# Editing an Antibody Against a Viral HhH-GPD Domain Protein

The starting design was an antibody Fv modelled against a largely helical surface of an HhH-GPD domain-containing protein from a viral metagenome. All structures and binding effects described here were predicted by computation, and none was measured.

Target sequence: MTDTIICISKDYINADDLVGLQEYFADLQESEFSSEPSWDYIFQKVYLHACLKKRATTAEWLIETVFPKLGAIQQIALRQIFSYGKHLLNHTNI

Starting design: VH: QVQLQQPGTELVNPGASLKMSCKTSGYTFRGSLMHWVKQTPGQGLEWIGAIRLSRGDTSYSQKFKGKATLTTDTSSSTAYMQLSSLTSEDSAVYYCARHDPTLFIYWGQGTSVTVSS VL: QIVLTQSPSSLAVSVGEKVTLSCKSSQSLLDDDDSSRMLAWYQQKSGRSPKLLLHWTSIRNSGVPDRFTGSGSGTDFTLTISSVKAEDLAVYYCQQVSVHRMTFGGGTKLEIK

A model of the two together, with the target as the first chain:
């Protein structure tokens, strides 16, 4: 389930569809899982992908809305990705 | 359970327009789109377009721009496809389809359209 | 846009034979980090809606017999039926799975001699 959520989230990001991604995460919040997805890994992969694709508004929404829902230990472990994410957003890819 | 209900058969005259329905029942995923697919007898599946049920924004295959128009009525959980200026080449089975959060696809049973001369 | 090309377009085999169906993508289905995109295989019998066989290239849907196996990555994908049964008479489609678009291969018609 973790990999499926990442794949679908990347699909929305590739299409620059923040509205669709927001609705998808709302649906996931209401869903029941047989095994709990790895939400910290999902956040890491999805956020960095948004930064790679230059989706600044989506990346900001992920930090402001999705990141705070992670556990405190997970938030501490993940804070270093924000400087890398900002680098990806600002770096010109050829 | 998610179910997609389509009318079974439509007989139409050349040059007419046809509006067909696809009614969803069961759990509705907000990020999900309703897709429409054409299948000519004995031939492959062709993607026509998609509509976001929550907002009504659409996308179309280039082949079907000007032929197909997708609309939605969120109050009734129904999506519509209108085909314009019908010819015999529009005779086909038309499916509506949508996915759950895991991209499993729920298919309608299909509407068989026959454009008679 | 991604184009999926299936081969052969049709074939006829005897019960018990092994068959391999090909699906080739015009673009790599690997993402920027080399993870695979979702590719699915469908079986469609005459007069019925398509039925999911495999998702994630190789993961069988519930109730699908283990004689159906999938493999591949990048641009080249295969569906293998290890020992064909009479009930396997159908058209088989590959599909690149996406939220915003459904892309299908042209299909392979499997006939039983």
């Amino acid at each position: 389930m973790t990999d499926t959520i990442i794949c679908i989230s990347k699909d929305y990001i590739n299409a620059d569809d923040l509205v669709g991604l927001q609705e998808y995460f709302a649906d996931l919040q209401e869903s029941e899982f047989s095994s709990e997805p790895s939400w910290d890994y999902i956040f890491q992969k999805v956020y960095l992908h948004a930064c790679l694709k230059k989706r600044a508004t989506t990346a900001e929404w992920l930090i402001e809305t999705v990141f705070p829902k992670l556990g405190a230990i997970q938030q501490i472990a993940l804070r270093q990705i924000f400087s890398y994410g900002k680098h990806l957003l600002n770096h010109t890819n050829i | 359970q998610v179910q997609l209900q389509q009318p079974g058969t439509e007989l139409v005259n050349p040059g007419a327009s046809l509006k067909m329905s696809c009614k969803t029942s069961g759990y509705t995923f907000r990020g999900s789109l309703m897709h429409w697919v054409k299948q000519t007898p004995g031939q492959g599946l062709e993607w026509i377009g998609a509509i976001r049920l929550s907002r009504g924004d659409t996308s179309y295959s280039q082949k079907f721009k000007g032929k197909a128009t997708l609309t939605t009525d969120t109050s009734s959980s129904t999506a519509y496809m209108q085909l314009s200026s019908l010819t015999s080449e529009d005779s086909a089975v038309y499916y509506c389809a949508r996915h759950d959060p895991t991209l499993f696809i729920y298919w309608g049973q299909g509407t068989s359209v026959t454009v008679s001369s | 846009q991604i184009v999926l090309t299936q081969s052969p377009s049709s074939l006829a085999v005897s019960v018990g034979e092994k068959v391999t169906l090909s699906c080739k993508s015009s673009q790599s289905l690997l993402d920027d980090d080399d993870s695979s995109r979702m590719l699915a295989w469908y079986q469609q019998k005459s007069g019925r809606s398509p039925k999911l066989l495999l998702h994630w290239t190789s993961i069988r849907n519930s109730g699908v017999p283990d004689r159906f196996t999938g493999s591949g990555s990048g641009t080249d994908f295969t569906l293998t039926i290890s020992s064909v049964k009479a009930e396997d008479l159908a058209v088989y489609y590959c599909q690149q799975v996406s939220v915003h678009r459904m892309t299908f291969g042209g299909g392979t018609k499997l006939e039983i001699k």

The prefixes H: and L: mark the antibody's heavy and light chains, and residues without a prefix belong to the target. Numbering runs sequentially along each chain.

The heavy chain faced an acidic stretch of the target. In CDR-H1, H:Arg30 formed salt bridges with Asp27 and Glu30. In CDR-H2, H:Arg52 paired with Asp17, H:Ser54 hydrogen-bonded to Glu23, and H:Arg55 rested against Val19. CDR-H3 reached Met1, Ile8 and Tyr24. On the light chain, CDR-L1 aspartates met Lys10 and Lys45, L:Trp56 covered Asp3, Thr4 and Cys7, and CDR-L3 lay along Asp11, Tyr12, Ala15 and Asp17.

Each mutant was built from, and compared with, the best design so far, called the parent.

## 1. H:T102R

The CDR-H3 edit H:T102R was predicted to weaken binding. Arginine kept the threonine's contact with Met1 and also reached Phe33, but hydrogen bonds were lost from the H:Pro101 backbone to Tyr24 and from L:Trp56 to Thr4. In this parent, accommodating the longer side chain may have cost more than it gained.

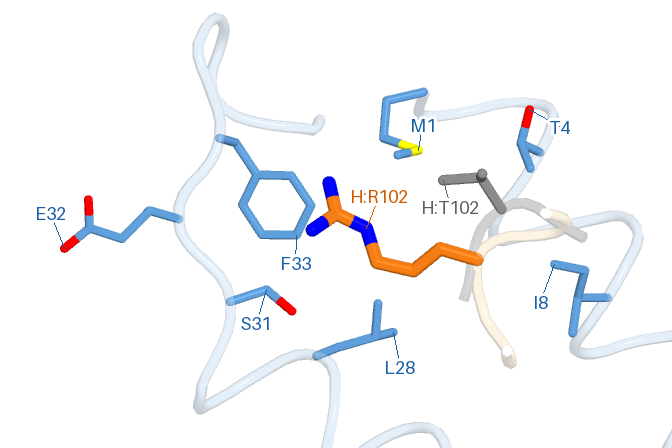
H:T102R is shown near Met1 and Phe33, with the old side chain gray, the new one orange and target residues blue. The close-ups each come from a single predicted structure, whose polar contacts are dashed; some don't hold up in repeat predictions, and the text doesn't count them.

## 2. H:R52M

With H:R52M in CDR-H2, predicted affinity was far lower. The arginine had formed a salt bridge with Asp17, and the mutant could not be placed reliably on the target. Methionine is long and flexible but uncharged, which suggested that the guanidinium group mattered.

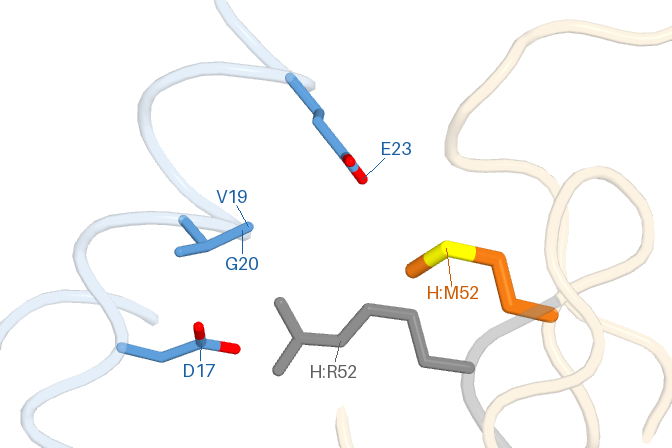
H:R52M is shown with Asp17, Val19 and Glu23.

## 3. H:R52F and L:S98G

Together, H:R52F and the CDR-L3 edit L:S98G were predicted to impair binding severely. They removed the groups that had paired with Asp17 and hydrogen-bonded to Asp11, respectively, and no dependable model of the complex emerged. Either loss could have contributed, although replacing H:Arg52 alone had already been costly.

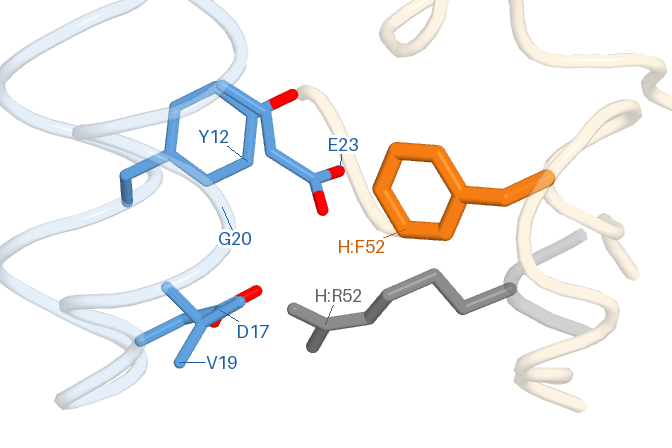
H:R52F appears beside Tyr12, Asp17 and Glu23.

## 4. H:G31N

The CDR-H1 mutant H:G31N was far inferior by the score. Glycine had hydrogen-bonded through its backbone to Tyr12 and Asp27, whereas asparagine left the binding mode uncertain. A backbone lying so close to the target may have had no room for this side chain, or may have needed glycine's conformational freedom.

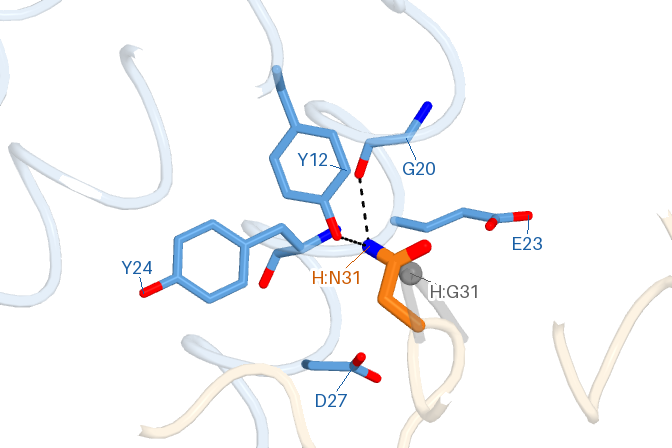
H:G31N is drawn with Tyr12, Tyr24 and Asp27.

## 5. H:P101L and L:D34F

Combining H:P101L in CDR-H3 with L:D34F in CDR-L1 was predicted to strengthen binding, and this mutant became the parent. Leucine preserved the backbone hydrogen bond to Tyr24 and added packing against Tyr24 and Asp27. Neither L:Asp34 nor L:Phe34 touched the target consistently. Elsewhere, H:Thr102 reached Phe33 and L:Val99 reached Ile8, while L:Met38 left Cys7. Fuller coverage of the helix by leucine was a plausible cause, but this comparison did not separate the edits.

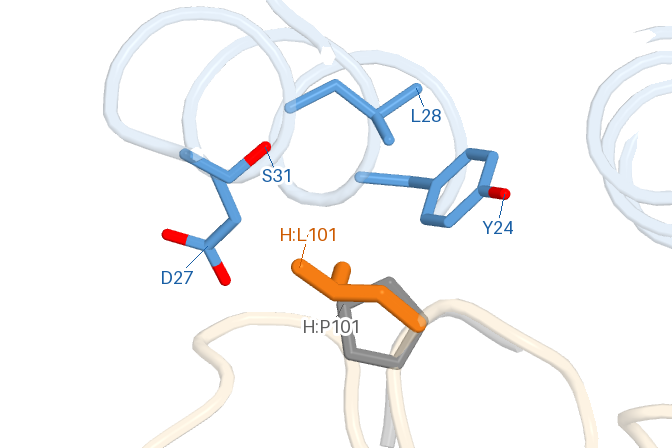
H:P101L is shown beside Tyr24, Asp27 and Leu28.

## 6. H:R52N and L:S98D

The pair H:R52N and L:S98D was expected to reduce affinity sharply. In the parent, H:Arg52 paired with Asp17 and L:Ser98 only grazed Asp11; the mutant had no trustworthy placement. Asparagine cannot form a salt bridge, and an aspartate near Asp11 may have added repulsion.

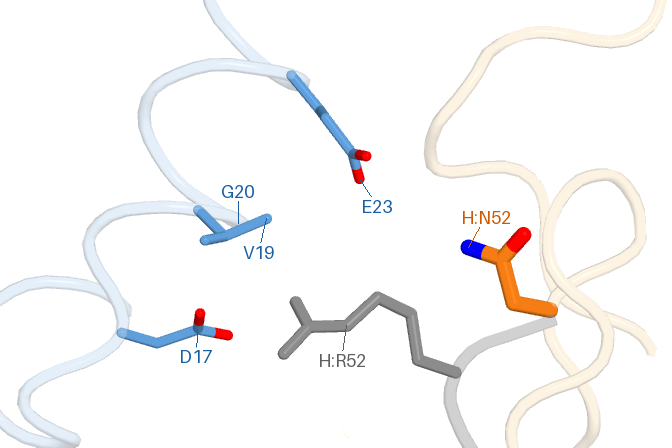
H:R52N appears with Asp17, Val19 and Glu23.

## 7. H:T28I and L:D33R

Predicted affinity was essentially unchanged by H:T28I in CDR-H1 with L:D33R in CDR-L1, so the parent was kept. H:Thr28 had brushed Asp27, and L:Asp33 had formed salt bridges with Lys10 and Lys45, but neither replacement made a lasting contact. The links from H:Arg52 to Asp17, H:Arg55 to Val19 and the hydrogen bond from L:Trp56 to Thr4 also disappeared. The contacts did not explain why these losses were tolerated.

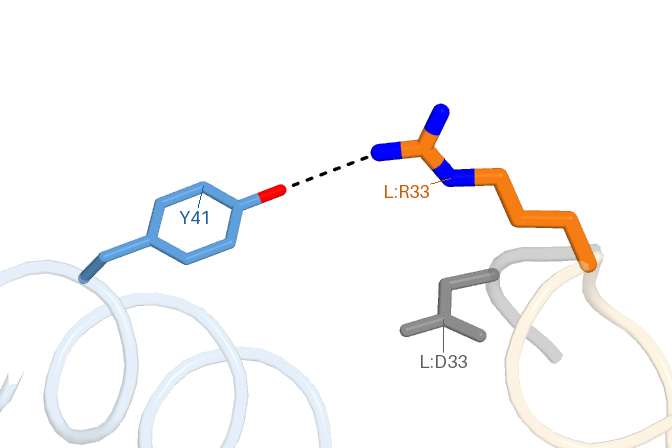
L:D33R is shown near Tyr41, with the old binder laid onto the new pose.

## 8. L:H100E

In CDR-L3, L:H100E was predicted to impair binding. Histidine had nestled against Tyr12, Ala15 and Asp17 and hydrogen-bonded to Asp17, whereas glutamate touched only Ala15. Several heavy-chain contacts shifted too, and H:Arg52 lost its salt bridge. Giving up the ring's contacts was the likely cost, perhaps compounded by placing a negative charge near Asp17.

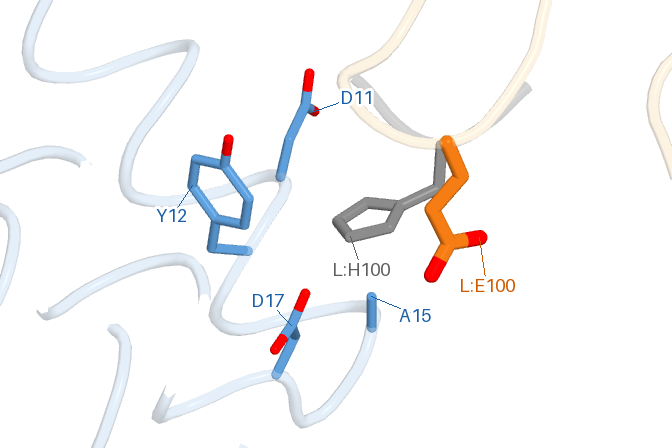
L:H100E is drawn among Tyr12, Ala15 and Asp17.

## 9. L:H100K

Predicted affinity was lower with L:H100K. Like glutamate, lysine retained only Ala15 among the histidine's partners, even though its charge complemented Asp17. Since both charges fared poorly, the position probably depended on the shape and hydrogen-bonding geometry of the imidazole ring.

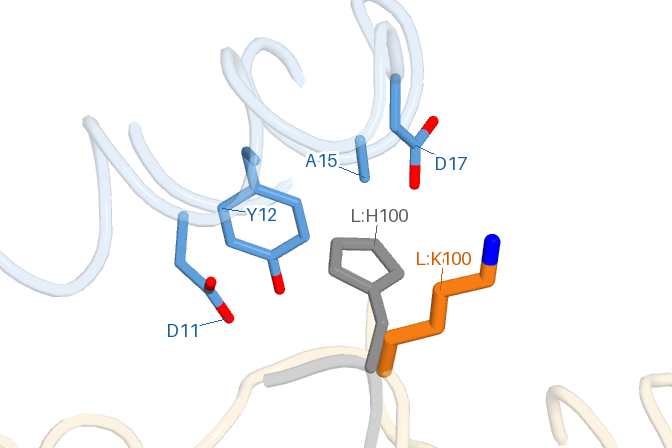
L:H100K is shown with Tyr12, Ala15 and Asp17.

## 10. H:R30H and H:T102F

The mutant carrying H:R30H and H:T102F was far inferior by the score. H:Arg30 had engaged Glu23, Asp27 and Glu30, while H:Thr102 lay against Met1 and Phe33. With rings at both positions, the complex could not be modelled with confidence, so neither edit could be singled out.

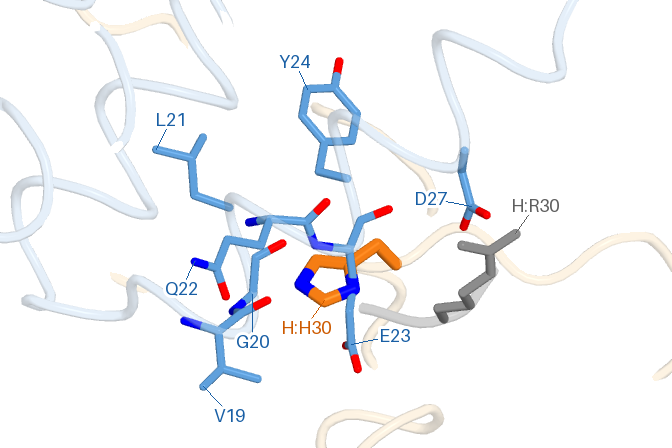
H:R30H appears near Glu23 and Asp27, with the mutant laid onto the parent's pose.

## 11. H:L103Q

The CDR-H3 edit H:L103Q left predicted affinity about the same and was not carried forward. Glutamine lay against Ile8 as leucine had, suggesting that its methylene groups sufficed for this contact. Elsewhere, H:Arg52 gained contact with Val19, while losses included a salt bridge from H:Arg55 to Glu23.

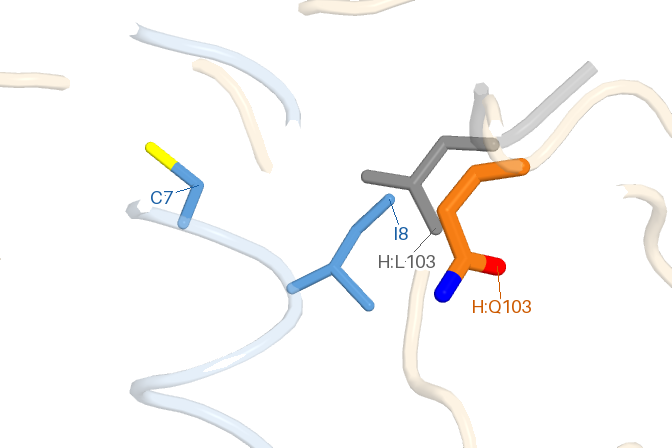
H:L103Q is drawn beside Cys7 and Ile8.

## 12. H:R55E and H:T102Q

Introducing H:R55E in CDR-H2 with H:T102Q was predicted to weaken binding greatly. H:Arg55 had touched Val19 and paired with Glu23, and H:Thr102 had met Met1 and Phe33. The mutant found no reliable binding mode. Charge reversal beside Glu23 was a reasonable suspect, although the glutamine's share remained unknown.

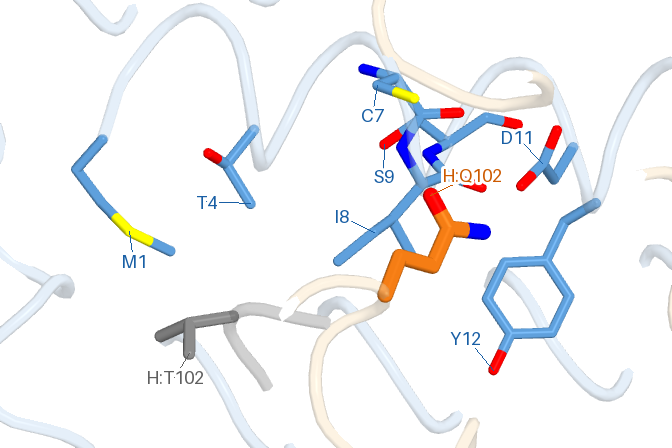
H:T102Q is shown near Met1, Thr4 and Ile8, with the mutant superimposed on the parent's pose.

## 13. H:L101A

Shortening the side chain through H:L101A was expected to reduce affinity. Alanine kept the backbone hydrogen bond to Tyr24 but lost the packing against Tyr24 and Asp27. Other contacts lapsed as well, including that of H:Thr102 with Phe33. This single edit supported the inference that the leucine side chain contributed in its own right.

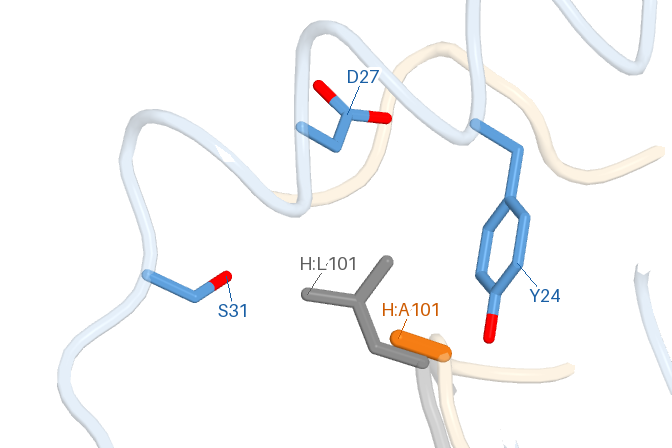
H:L101A appears with Tyr24, Asp27 and Ser31.

## 14. H:R30Q

The CDR-H1 edit H:R30Q was predicted to improve binding and was carried forward. Glutamine retained the backbone hydrogen bond to Asp27 but gave up arginine's packing and its salt bridges with Asp27 and Glu30. H:Arg55, L:Trp56 and L:Val99 also lost interactions. The contacts therefore did not account for the gain, though the salt bridges at this position appeared dispensable.

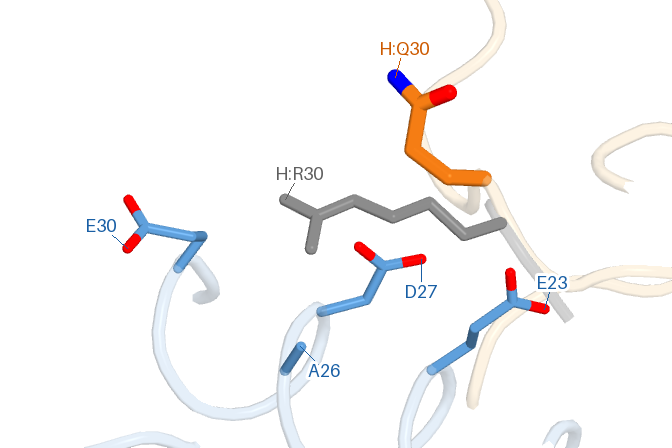
H:R30Q is shown beside Glu23, Asp27 and Glu30.

## 15. H:R55S

With H:R55S, predicted affinity was much lower. Arginine had leaned against Val19, whereas serine made no persistent contact. That loss alone seemed small for so large an effect. Because glutamate had also fared badly here, albeit with another edit, both reach and positive charge may have mattered near this acidic surface.

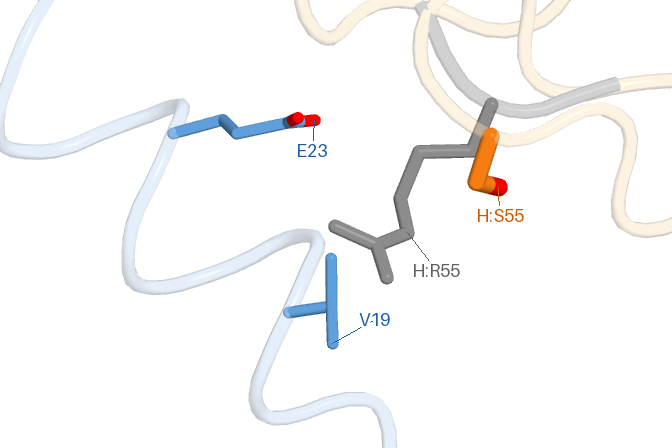
H:R55S is drawn with Val19 and Glu23.

## 16. H:S32G and H:T102R

The mutant combining H:S32G in CDR-H1 with H:T102R was superior by the score and became the parent. H:Ser32 had lacked a stable contact, and glycine only skimmed Glu23. H:Arg102 kept Met1 but not Phe33. Meanwhile, H:Arg52 gained Val19, H:Phe29 lost Tyr24, and L:His100 lost Ala15.

These shifts offered no clear explanation. H:T102R alone had been unfavorable in the starting design, so either the glycine outweighed its cost or the altered surroundings suited arginine better.

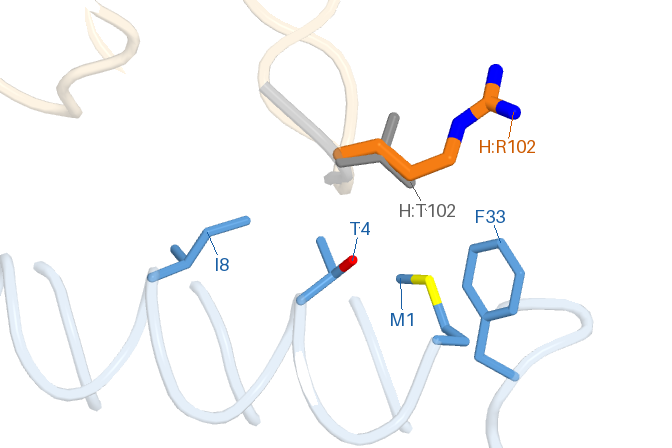
H:T102R appears among Met1, Thr4, Ile8 and Phe33.

## 17. H:R52K and L:F34Y

The edits H:R52K and L:F34Y were together predicted to impair binding. Lysine paired with Glu23 instead of contacting Asp17 and Val19, and H:Arg55 likewise turned from Val19 to Glu23, which lost its hydrogen bond with H:Ser54. L:Phe34 had by now settled against Asp3 and Cys7, but tyrosine held neither. Positive charge alone seemed unable to reproduce arginine's contacts, although either edit could have caused the decline.

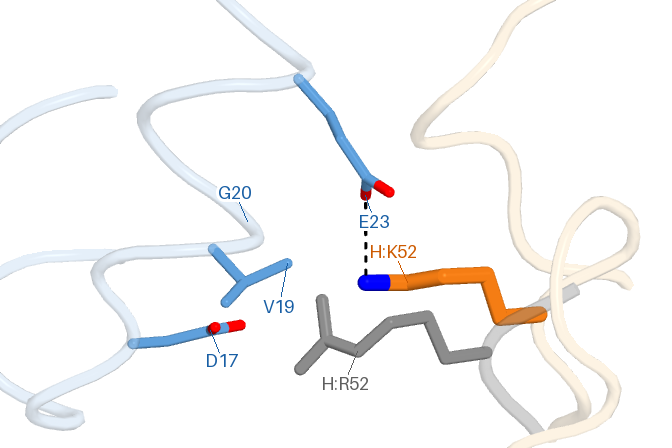
H:R52K is shown with Asp17, Val19 and Glu23.

## 18. H:L101W and L:S98W

Pairing H:L101W with L:S98W was expected to reduce affinity. In this parent, leucine touched Tyr24, Asp27, Leu28 and Phe33. Tryptophan extended to Met1 and Ser31 but lost Asp27 and the backbone hydrogen bond to Tyr24, while H:Arg102 left Met1. L:Trp98, like the serine, scarcely met Asp11. The bulky H:Trp101 may have displaced its loop, though its effect was not isolated.

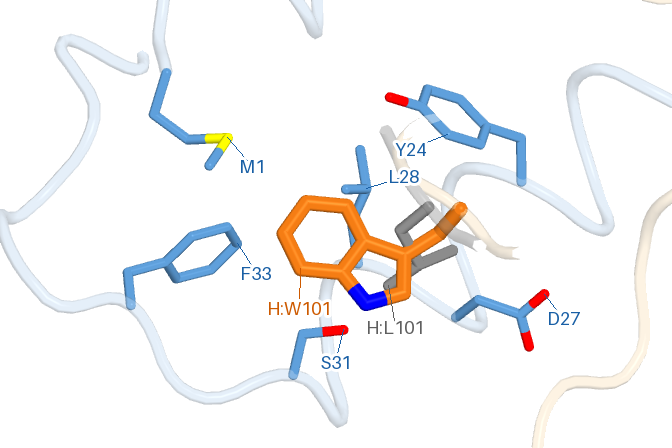
H:L101W is drawn among Met1, Tyr24, Leu28 and Phe33.

## The final design

The best design overall was mutant 16, which carried H:R30Q, H:S32G, H:P101L, H:T102R and L:D34F. Its predicted affinity was far higher than that of the starting design, and its interface was modelled with confidence.

Final design: VH: QVQLQQPGTELVNPGASLKMSCKTSGYTFQGGLMHWVKQTPGQGLEWIGAIRLSRGDTSYSQKFKGKATLTTDTSSSTAYMQLSSLTSEDSAVYYCARHDLRLFIYWGQGTSVTVSS VL: QIVLTQSPSSLAVSVGEKVTLSCKSSQSLLDDDFSSRMLAWYQQKSGRSPKLLLHWTSIRNSGVPDRFTGSGSGTDFTLTISSVKAEDLAVYYCQQVSVHRMTFGGGTKLEIK

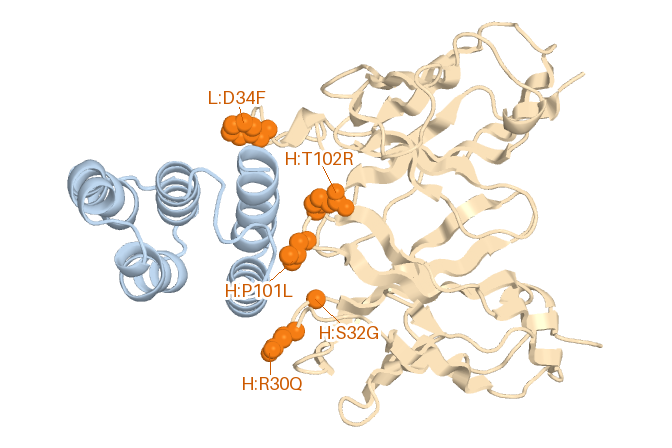
The whole final complex is shown with the target pale blue, the binder pale orange and the side chains that differ from the start as orange spheres.

## What the target wants from a binder

Around Asp17, Val19 and Glu23, the predictions favored the long, positive side chains of H:Arg52 and H:Arg55, with the L:His100 ring spanning Tyr12 and Asp17. Along Tyr24, Asp27 and Leu28, they favored a medium-sized hydrophobic residue, H:Leu101, which filled space while keeping its backbone hydrogen bond. CDR-H1 held Asp27 largely through its backbone, with H:Gly31 preferred to asparagine and neutral H:Gln30 to arginine.

L:Trp56 and L:Phe34 supplied aromatic surface near Cys7, and L:Val99 engaged Asp11 and Tyr12, although none was tested alone. H:Leu103 tolerated glutamine, while H:Gly32 and H:Arg102 were favored only as a pair.

The predictions argued against replacing either CDR-H2 arginine, exchanging L:His100 for a flexible charged residue, enlarging H:Gly31 or trimming H:Leu101. Less certainly, they disfavored tryptophan in place of that leucine and new acidic groups beside the target's carboxylates. Salt bridges were not equally valuable, since those of H:Arg30 and L:Asp33 could be lost without a predicted penalty.